# Designing a minibinder for a mitochondrial translocase subunit

The target is a mitochondrial import inner membrane translocase subunit from Protostomia.

Target sequence: SDPQLQRFMEIEAHKQRFQQVVHVMTEDCWDTCMSGTPGSKLDRKSENCIVNCVERFIDTSNFILNRLEK

Starting minibinder sequence: NELEEILSKQLEKILSKFEEFEKKNGSVSKKAIKLFAKLLTIIAMVKKNDIDENSPMGEAAKSAAEEIIEQLKEILKELA

Co-folded model of the target and the binder:
């Protein structure tokens, strides 16, 4: 098979998976951080909330996966 | 993380332009705010997972961020 096509399909597959994860995290963290009264801007408090939420999501996912593999 | 630094600089640049617009006009759209949250999510993922700039996942992250930045630039044009 064509090596250029294989590389293209590999990159597209990674892009699709990455975008799906970004979408899920953004929706969940947005609901957590912005759900009450939607602000007119992304202030520093909301920015920190989003970043912390994403980090917790990643930490929880890795923790669960590591526990299941052990 | 070099990729995190690249993406963070892009975020700061576009965010600065929206802050200038907000000072003049009093608000920005909810769509723009959600796009900023999405870009922050990408940067946090790149940092936490130490994603390499030249990896397939790094290329995916750059592509996703570029799409978001282009959408933000379009919003700025509509508001101008």
């Amino acid at each position: 098979s064509d090596p250029q096509l294989q590389r293209f399909m590999e990159i597209e597959a990674h892009k699709q998976r990455f975008q799906q994860v970004v979408h899920v995290m953004t929706e969940d963290c947005w609901d957590t951080c912005m759900s009450g009264t939607p602000g007119s801007k992304l202030d520093r408090k909301s920015e920190n909330c989003i970043v912390n939420c994403v980090e917790r999501f990643i930490d929880t996912s890795n923790f669960i996966l590591n526990r299941l593999e052990k | 993380n070099e990729l995190e630094e690249i993406l963070s600089k892009q975020l700061e640049k576009i965010l600065s332009k929206f802050e200038e617009f907000e000072k003049k006009n009093g608000s920005v759209s909810k769509k723009a705010i959600k796009l900023f949250a999405k870009l922050l999510t990408i940067i946090a993922m790149v940092k936490k997972n130490d994603i390499d700039e030249n990896s397939p996942m790094g290329e995916a992250a750059k592509s996703a961020a570029e799409e978001i930045i282009e959408q933000l630039k379009e919003i700025l044009k509509e508001l101008a």

Every structure here, and every verdict on whether a mutation strengthens, weakens or maintains binding, is computed rather than measured.

## The middle of the second helix

In the binder, L40 rests against the target's E47 and V51, and A61 against its F18. What does L40N+A61L do?

Predicted affinity is far lower, so the starting design remains the reference, the best design so far and the one on which mutations are made. The variant cannot be placed reliably on the target. Burying a polar asparagine and crowding the target's F18 with leucine are both plausible costs.

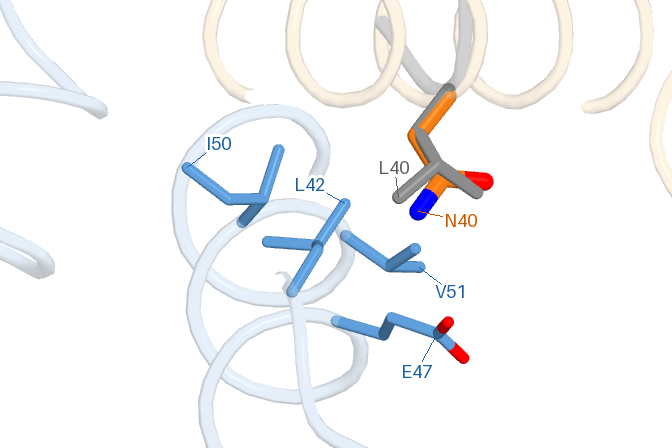
L40N overlaid on the reference pose near target E47, I50 and V51, with the old side chain gray, the new one orange and target residues blue. In every panel, a dashed line is a polar contact in that particular model; the text counts only contacts that most of the models share.

Binder T41 sits among the target's V22, M25 and V54 and hydrogen-bonds to its T26, while binder E67 forms a salt bridge with target K15. How does T41N+E67W fare?

The pair is predicted to destabilize the complex greatly and is dropped. No trustworthy arrangement emerges. Asparagine can hydrogen-bond but lacks threonine's methyl group, which may matter in such nonpolar surroundings; the loss of the salt bridge could also contribute.

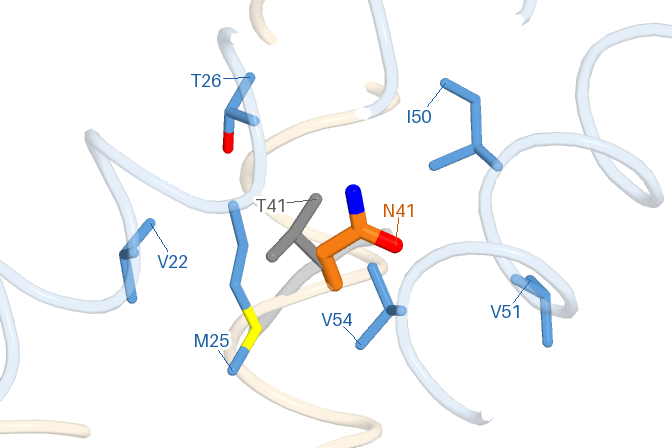
T41N overlaid on the reference pose, among target V22, M25, T26 and V54.

What about L15I+T41P+I42K? Besides T41, this changes binder L15, which grazes target E47, and binder I42, which lies against target F18 and V22.

The modelled interface deteriorates severely, and the reference stands. The binder's position becomes uncertain, but chemistry offers two suspects: proline disrupts helices, and lysine brings charge to a hydrophobic patch.

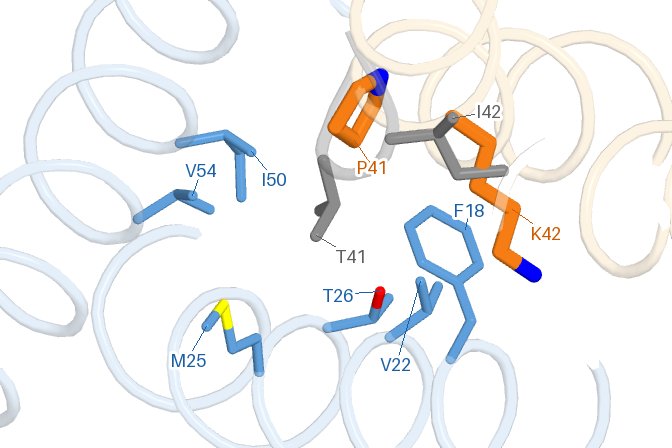
T41P and I42K overlaid on the reference pose, beside target F18, V22, M25 and T26.

Binder A37 touches target W30, and binder K48 leans on target I58 while pairing with target D59. What happens when both change along with T41, in A37N+T41R+K48N?

Predicted affinity is again much lower, with no dependable docking, and the mutations are discarded. Arginine is probably too large and charged for the threonine's niche. Every T41 replacement has fared badly, though always in the company of other mutations.

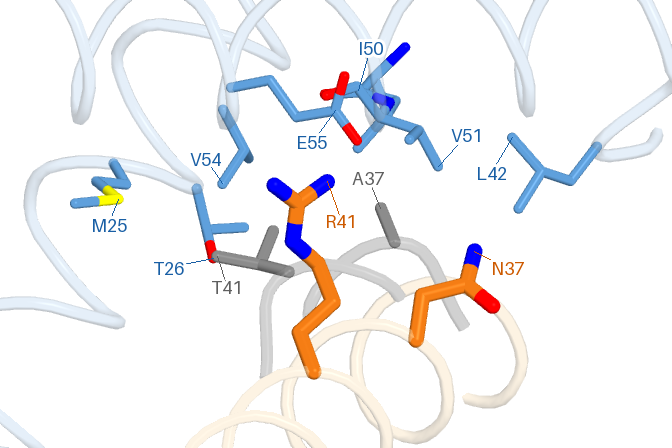
T41R and A37N overlaid on the reference pose, with target M25, T26, I50 and V54.

## The rim of the interface

On the binder's third helix, E59 makes a salt bridge with target R7. What is the effect of E59A?

Predicted affinity is about the same, so the reference keeps E59. The alanine finds no lasting partner, and binder I33 loses touch with target L42. The bridge seems to be worth little, as is common when water competes for both charges.

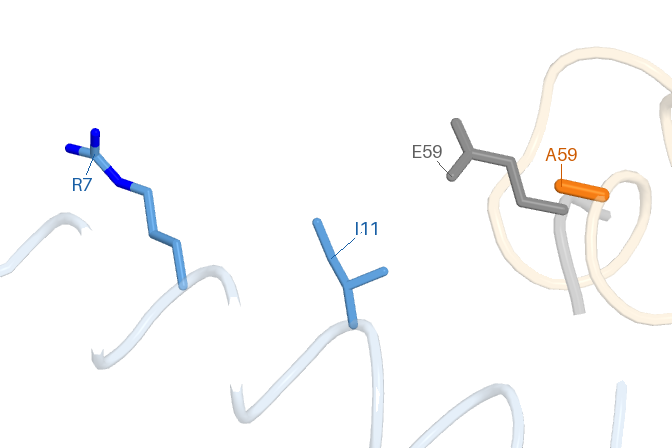
E59A with target R7 and I11.

Binder F36 only brushes target L42. Where does F36S take the design?

The modelled interface improves, and this becomes the reference. Serine makes equally little contact with target L42. Elsewhere, binder N49 meets target I58, while the contact of binder I33 with target L42 and the hydrogen bond from binder T41 to target T26 disappear. These shifts do not clearly explain the gain.

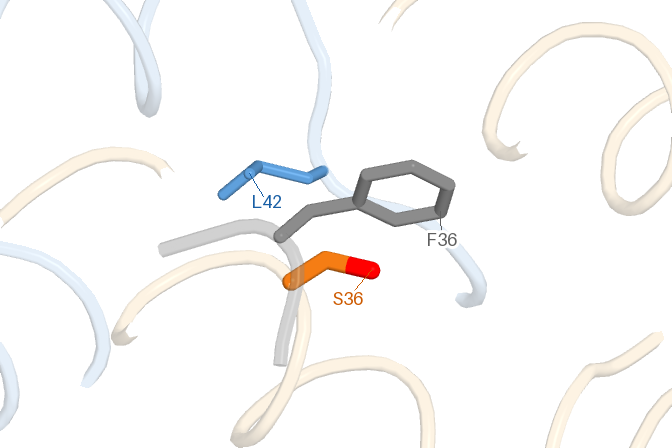
F36S beside target L42.

## Around the target's loop and W30

Binder I33 lies against the target's W30, S40 and K41, binder A60 faces its H14, K15 and F18, and binder S27 has no regular partner. What comes of S27K+I33Q+A60F?

The modelled interface is neither better nor worse, and the reference is unchanged. K27 stays free, Q33 keeps target W30 and K41, and F60 additionally reaches target I11. Binder M57 gains target L68, but the binder's I42, M45 and N49 lose target F18, V21 and I58, respectively. Gains and losses may cancel.

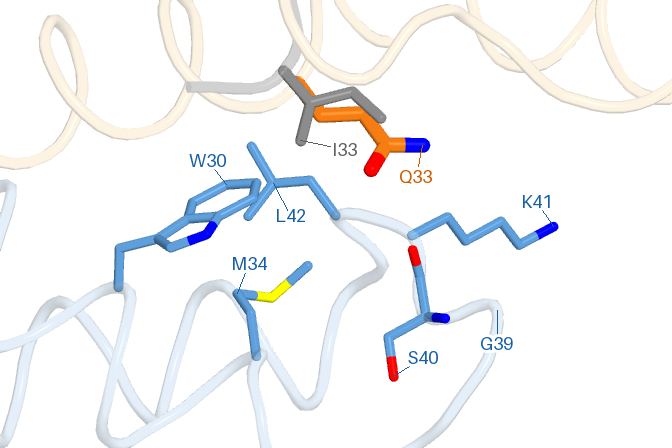
I33Q with target W30, S40, K41 and L42.

Binder E22 forms a salt bridge with target K41. In the binder's nearby loop, S27 is free and V28 skims target S40. How does the complex respond to E22K+S27Q+V28I?

These mutations are predicted to destabilize it and are not kept. Q27 and I28 engage no more than their predecessors. K22 hydrogen-bonds to target S40 but sets a positive charge beside target K41, so the likely cost is attraction turned into repulsion.

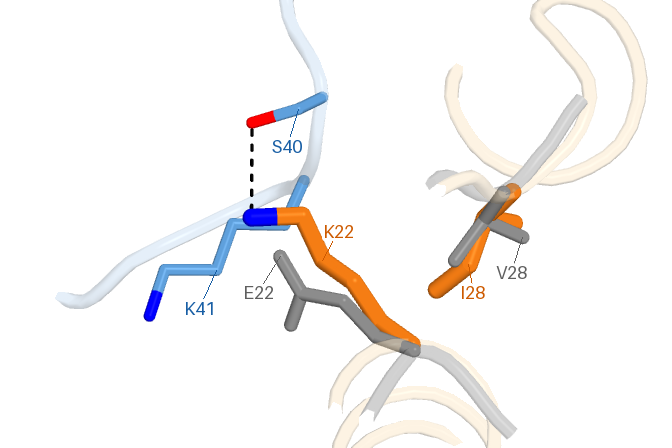
E22K and V28I near target S40 and K41.

Binder K38 rests on target V22 and T26, while I33 still meets the target's W30 and loop, and A60 its H14, K15 and F18. What follows from I33E+K38A+A60Y?

Predicted affinity is higher, and all three mutations enter the reference. E33 retains target W30 and K41 and hydrogen-bonds to the backbone of target L42. A38 keeps target T26, and Y60 covers the same residues as the alanine did. Binder T41 regains its hydrogen bond to target T26 and packs against target V22, although the binder's K30, I42 and M45 lose target W30, F18 and V21, respectively. An acid plausibly suits a loop offering a lysine and backbone amides, but the credit cannot be divided.

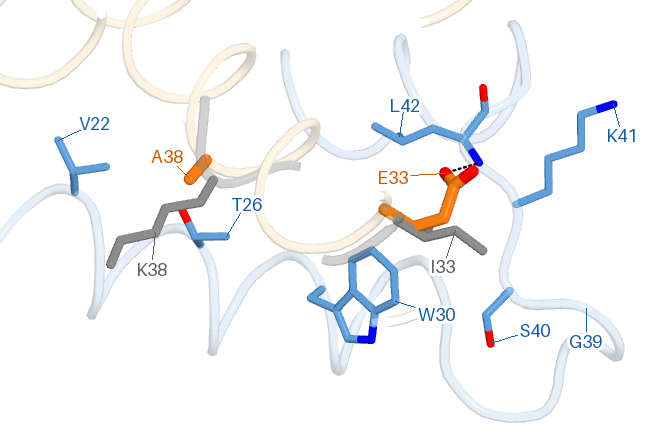
I33E and K38A with target T26, W30, K41 and L42.

Binder K30 now touches target S40, and binder E67 hydrogen-bonds to target Q19. What should we expect from K30L+E67K?

The pair is predicted to stabilize the complex and is carried forward. L30 settles on target W30, whereas K67 hardly reaches target Q19. Leucine against an indole ring is the more persuasive explanation, though neither mutation is tested alone.

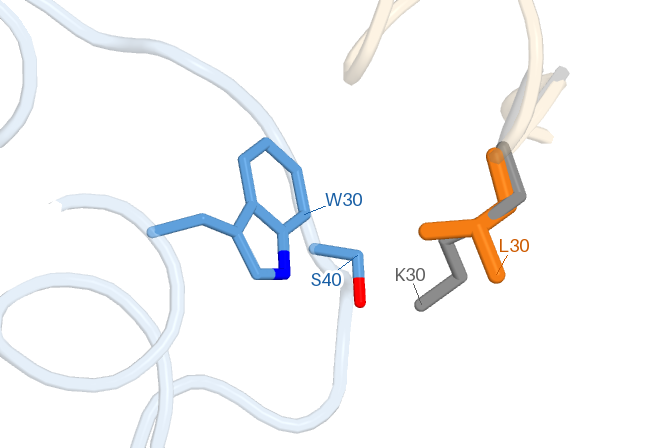
K30L with target W30 and S40.

## The patch around target F18

Consider the binder's E22, paired with target K41, its A38 on target T26, and its I42 on target F18 and V22. What does E22S+A38V+I42P bring?

Predicted affinity is far lower, and the reference holds. There is no reliable complex to inspect. Proline probably distorts the main binding helix, and removing the salt bridge may add to the damage.

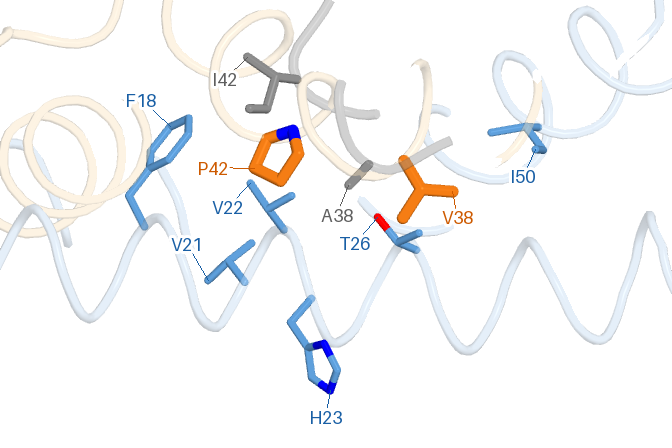
A38V and I42P overlaid on the reference pose, near target F18, V22 and T26.

Binder S36 is barely within reach of target L42, while binder Y60 covers target H14, K15 and F18. How does S36A+Y60H compare?

The modelled interface deteriorates, so both mutations are left behind. Each new residue keeps its predecessor's neighbours; binder K34 gains a salt bridge to target E27, and binder M45 loses target I58. The smaller histidine may cover the patch less well than tyrosine, but the contacts do not settle the cause.

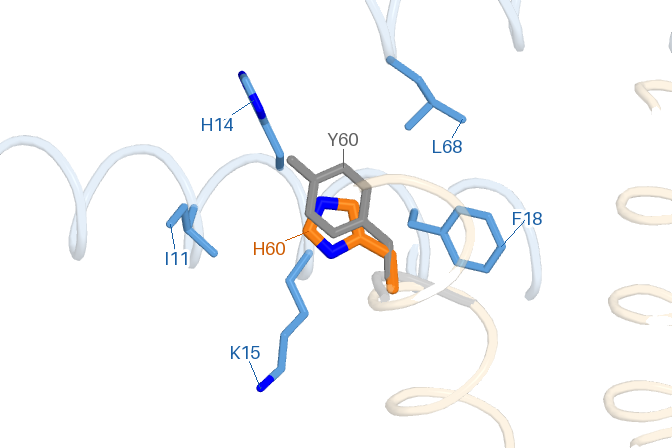
Y60H against target H14, K15 and F18.

## The flanks of the hydrophobic core

What of L15V+V28I, given that binder L15 only grazes target E47 and binder V28 only grazes target G39 and K41?

Predicted affinity hardly moves, and neither is adopted. V15 has no persistent contact, while I28 fits against target S40 and K41. Swapping one aliphatic side chain for another at these edges appears to matter little.

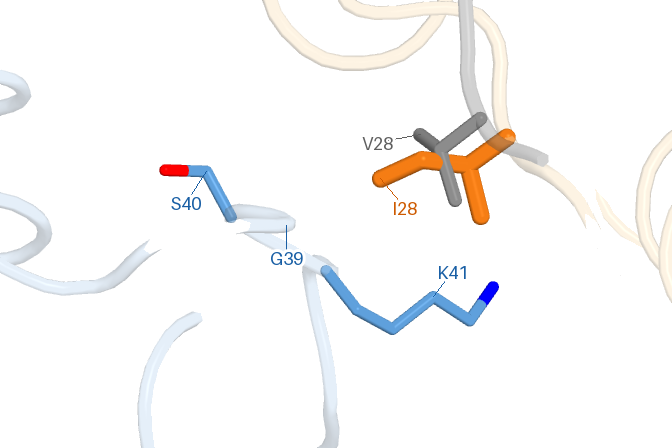
V28I beside target G39, S40 and K41.

Binder L11 has no settled partner, and binder N49 and K67 lightly touch target I58 and Q19, respectively. Which way does L11F+N49L+K67T go?

The modelled interface holds level, leaving the reference as it is. F11 brushes target E47, and T67 brushes target Q19. L49 packs against target I58 while binder M45 loses it, so one hydrophobic contact may simply replace another.

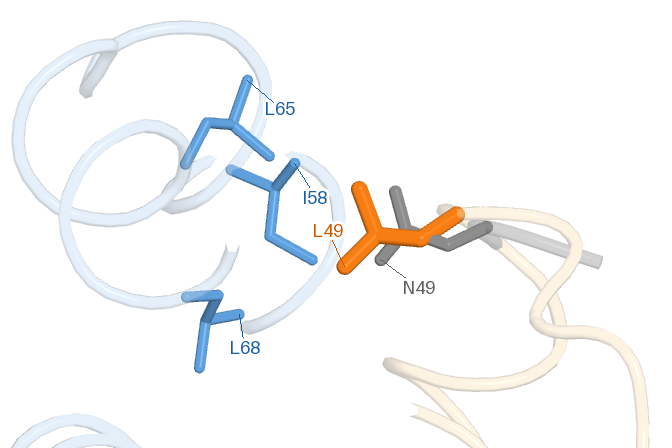
N49L with target I58, L65 and L68.

Return to binder E33, which touches target W30 and K41 and bonds to the backbone of target L42. What does reversing its charge with E33R do?

It is predicted to destabilize the complex, and E33 stays. Arginine contacts the target's W30, G39, S40 and K41 and hydrogen-bonds to the backbone of that G39 and S40, while binder A38 loses target T26. Broader contact evidently need not help. Because this round isolates one mutation, it shows a predicted preference for glutamate over arginine, probably owing to the positive charge of target K41.

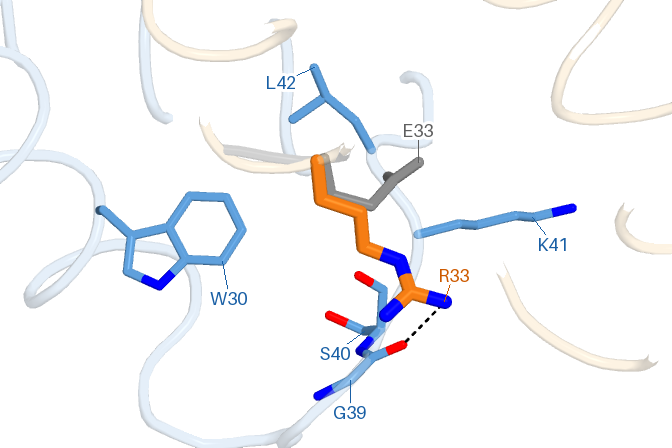
E33R with target W30, G39, S40, K41 and L42.

Binder K67 makes only glancing contact with target Q19. What happens with K67I?

Predicted affinity is essentially unchanged, and lysine is retained. Isoleucine engages target Q19 just as faintly, suggesting that the position is too peripheral for this difference in chemistry to count.

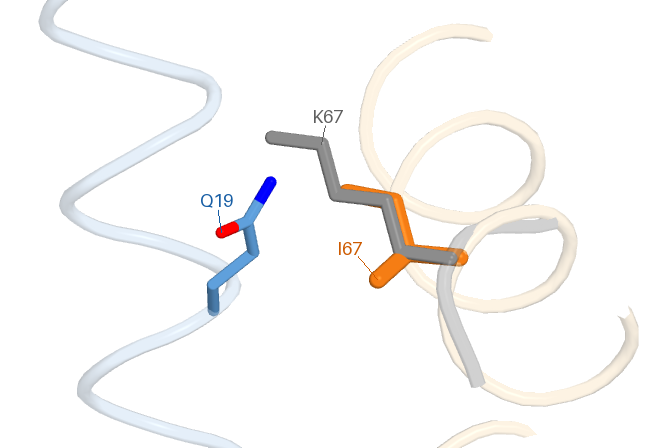
K67I near target Q19.

Binder K48 lies along target E55 and I58 and forms a salt bridge with target D59, while binder A61 sits on target F18. How does K48L+A61I turn out?

The modelled interface deteriorates sharply, and the pair is rejected. L48 keeps the packing but loses the bridge, and I61 still touches target F18. Other contacts shift: binder M45 gains target V21 and binder M57 gains target H14 and K15, while the binder's A38, A44 and Y60 lose target T26, V51 and H14, respectively. Bulk at position 61 may wedge the helices out of place, consistent with the round containing A61L, but the missing bridge could matter too.

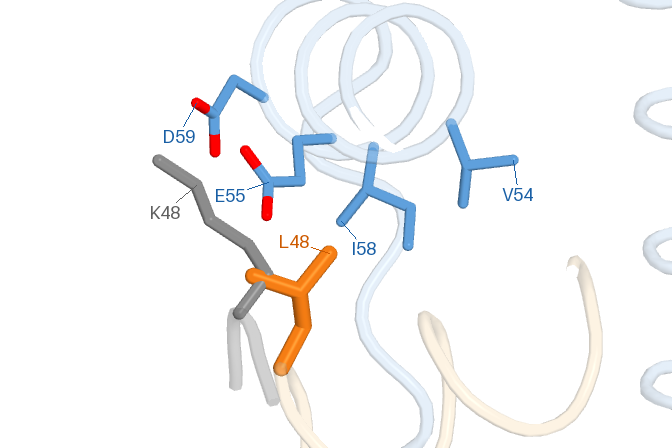
K48L with target E55, I58 and D59.

Binder A38 rests on target T26, and binder K67 skims target Q19. What is the result of A38E+K67T?

The complex is predicted to be about as stable as before, so the reference stays. E38 adds contact with target V22 and a hydrogen bond to target H23, while T67 remains marginal. The cost of stripping water from the glutamate may offset its new interactions.

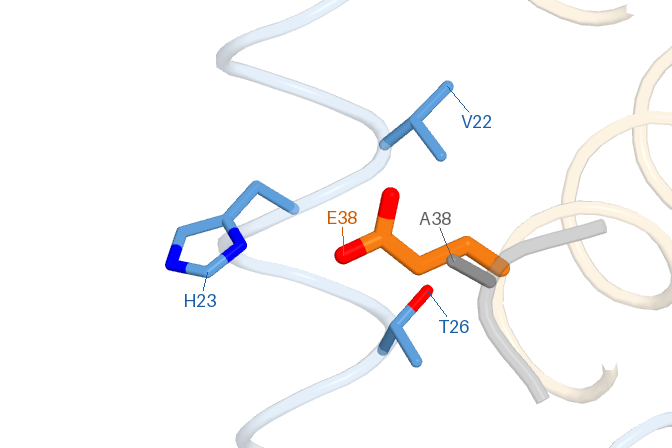
A38E with target V22, H23 and T26.

The binder's L15, S36 and N49 lightly touch the target's E47, L42 and I58, respectively. What does L15K+S36L+N49L do?

Predicted affinity is higher, and the variant becomes the reference. Binder K15 forms a salt bridge with target E47, L49 packs against target I58, and L36 still scarcely meets target L42. Since N49L earlier belonged to a neutral combination, the new bridge is a tempting explanation, but nothing isolates it.

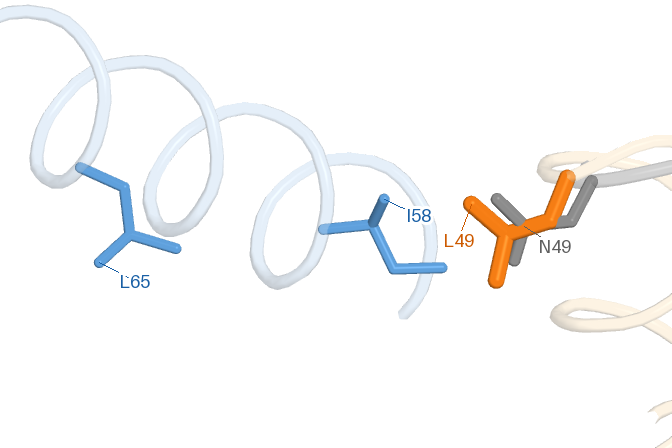
N49L beside target I58 and L65.

## The interface as a whole

The best design overall carries L15K+K30L+I33E+F36L+K38A+N49L+A60Y+E67K. Its predicted affinity is far higher than that of the starting design, and its interface is modelled with confidence.

Final sequence: NELEEILSKQLEKIKSKFEEFEKKNGSVSLKAEKLLAALLTIIAMVKKLDIDENSPMGEYAKSAAEKIIEQLKEILKELA

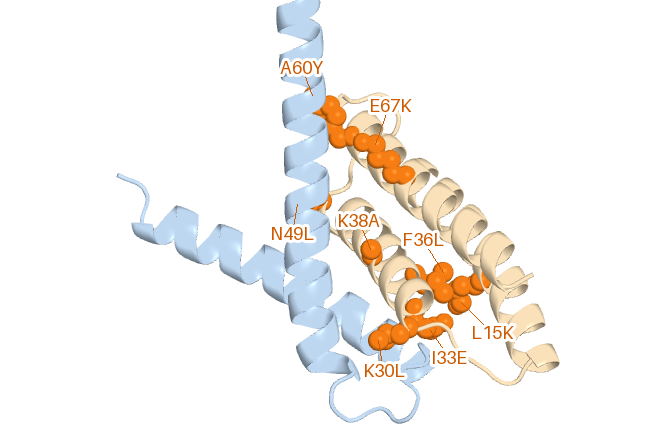
The final complex, with the target pale blue, the binder pale orange and side chains that differ from the start as orange spheres.

So what does this target want? The predictions favor a largely nonpolar face on the binder's second helix, with L40, T41, I42, A44 and M45 covering the target's F18, V22, M25, I50, V51 and V54, and the threonine also bonding to target T26. Binder L30 and A37 meet target W30, and binder L49 meets target I58. On the third helix, M57, the aromatic Y60 and the small A61 and A64 surround target F18.

Around that core, they favor complementary charges: binder E22 and E33 by target K41, binder K15 by target E47, and binder K48 by target D59. Binder positions 59 and 67 appear tolerant, and position 36 follows no simple size rule.

The predictions argue against positive charge near target K41, proline in the second helix, strongly polar or charged replacements at binder positions 40 to 42, and bulk at position 61. Of these warnings, only the one against arginine at position 33 rests on a single mutation; the rest are inferred from combinations.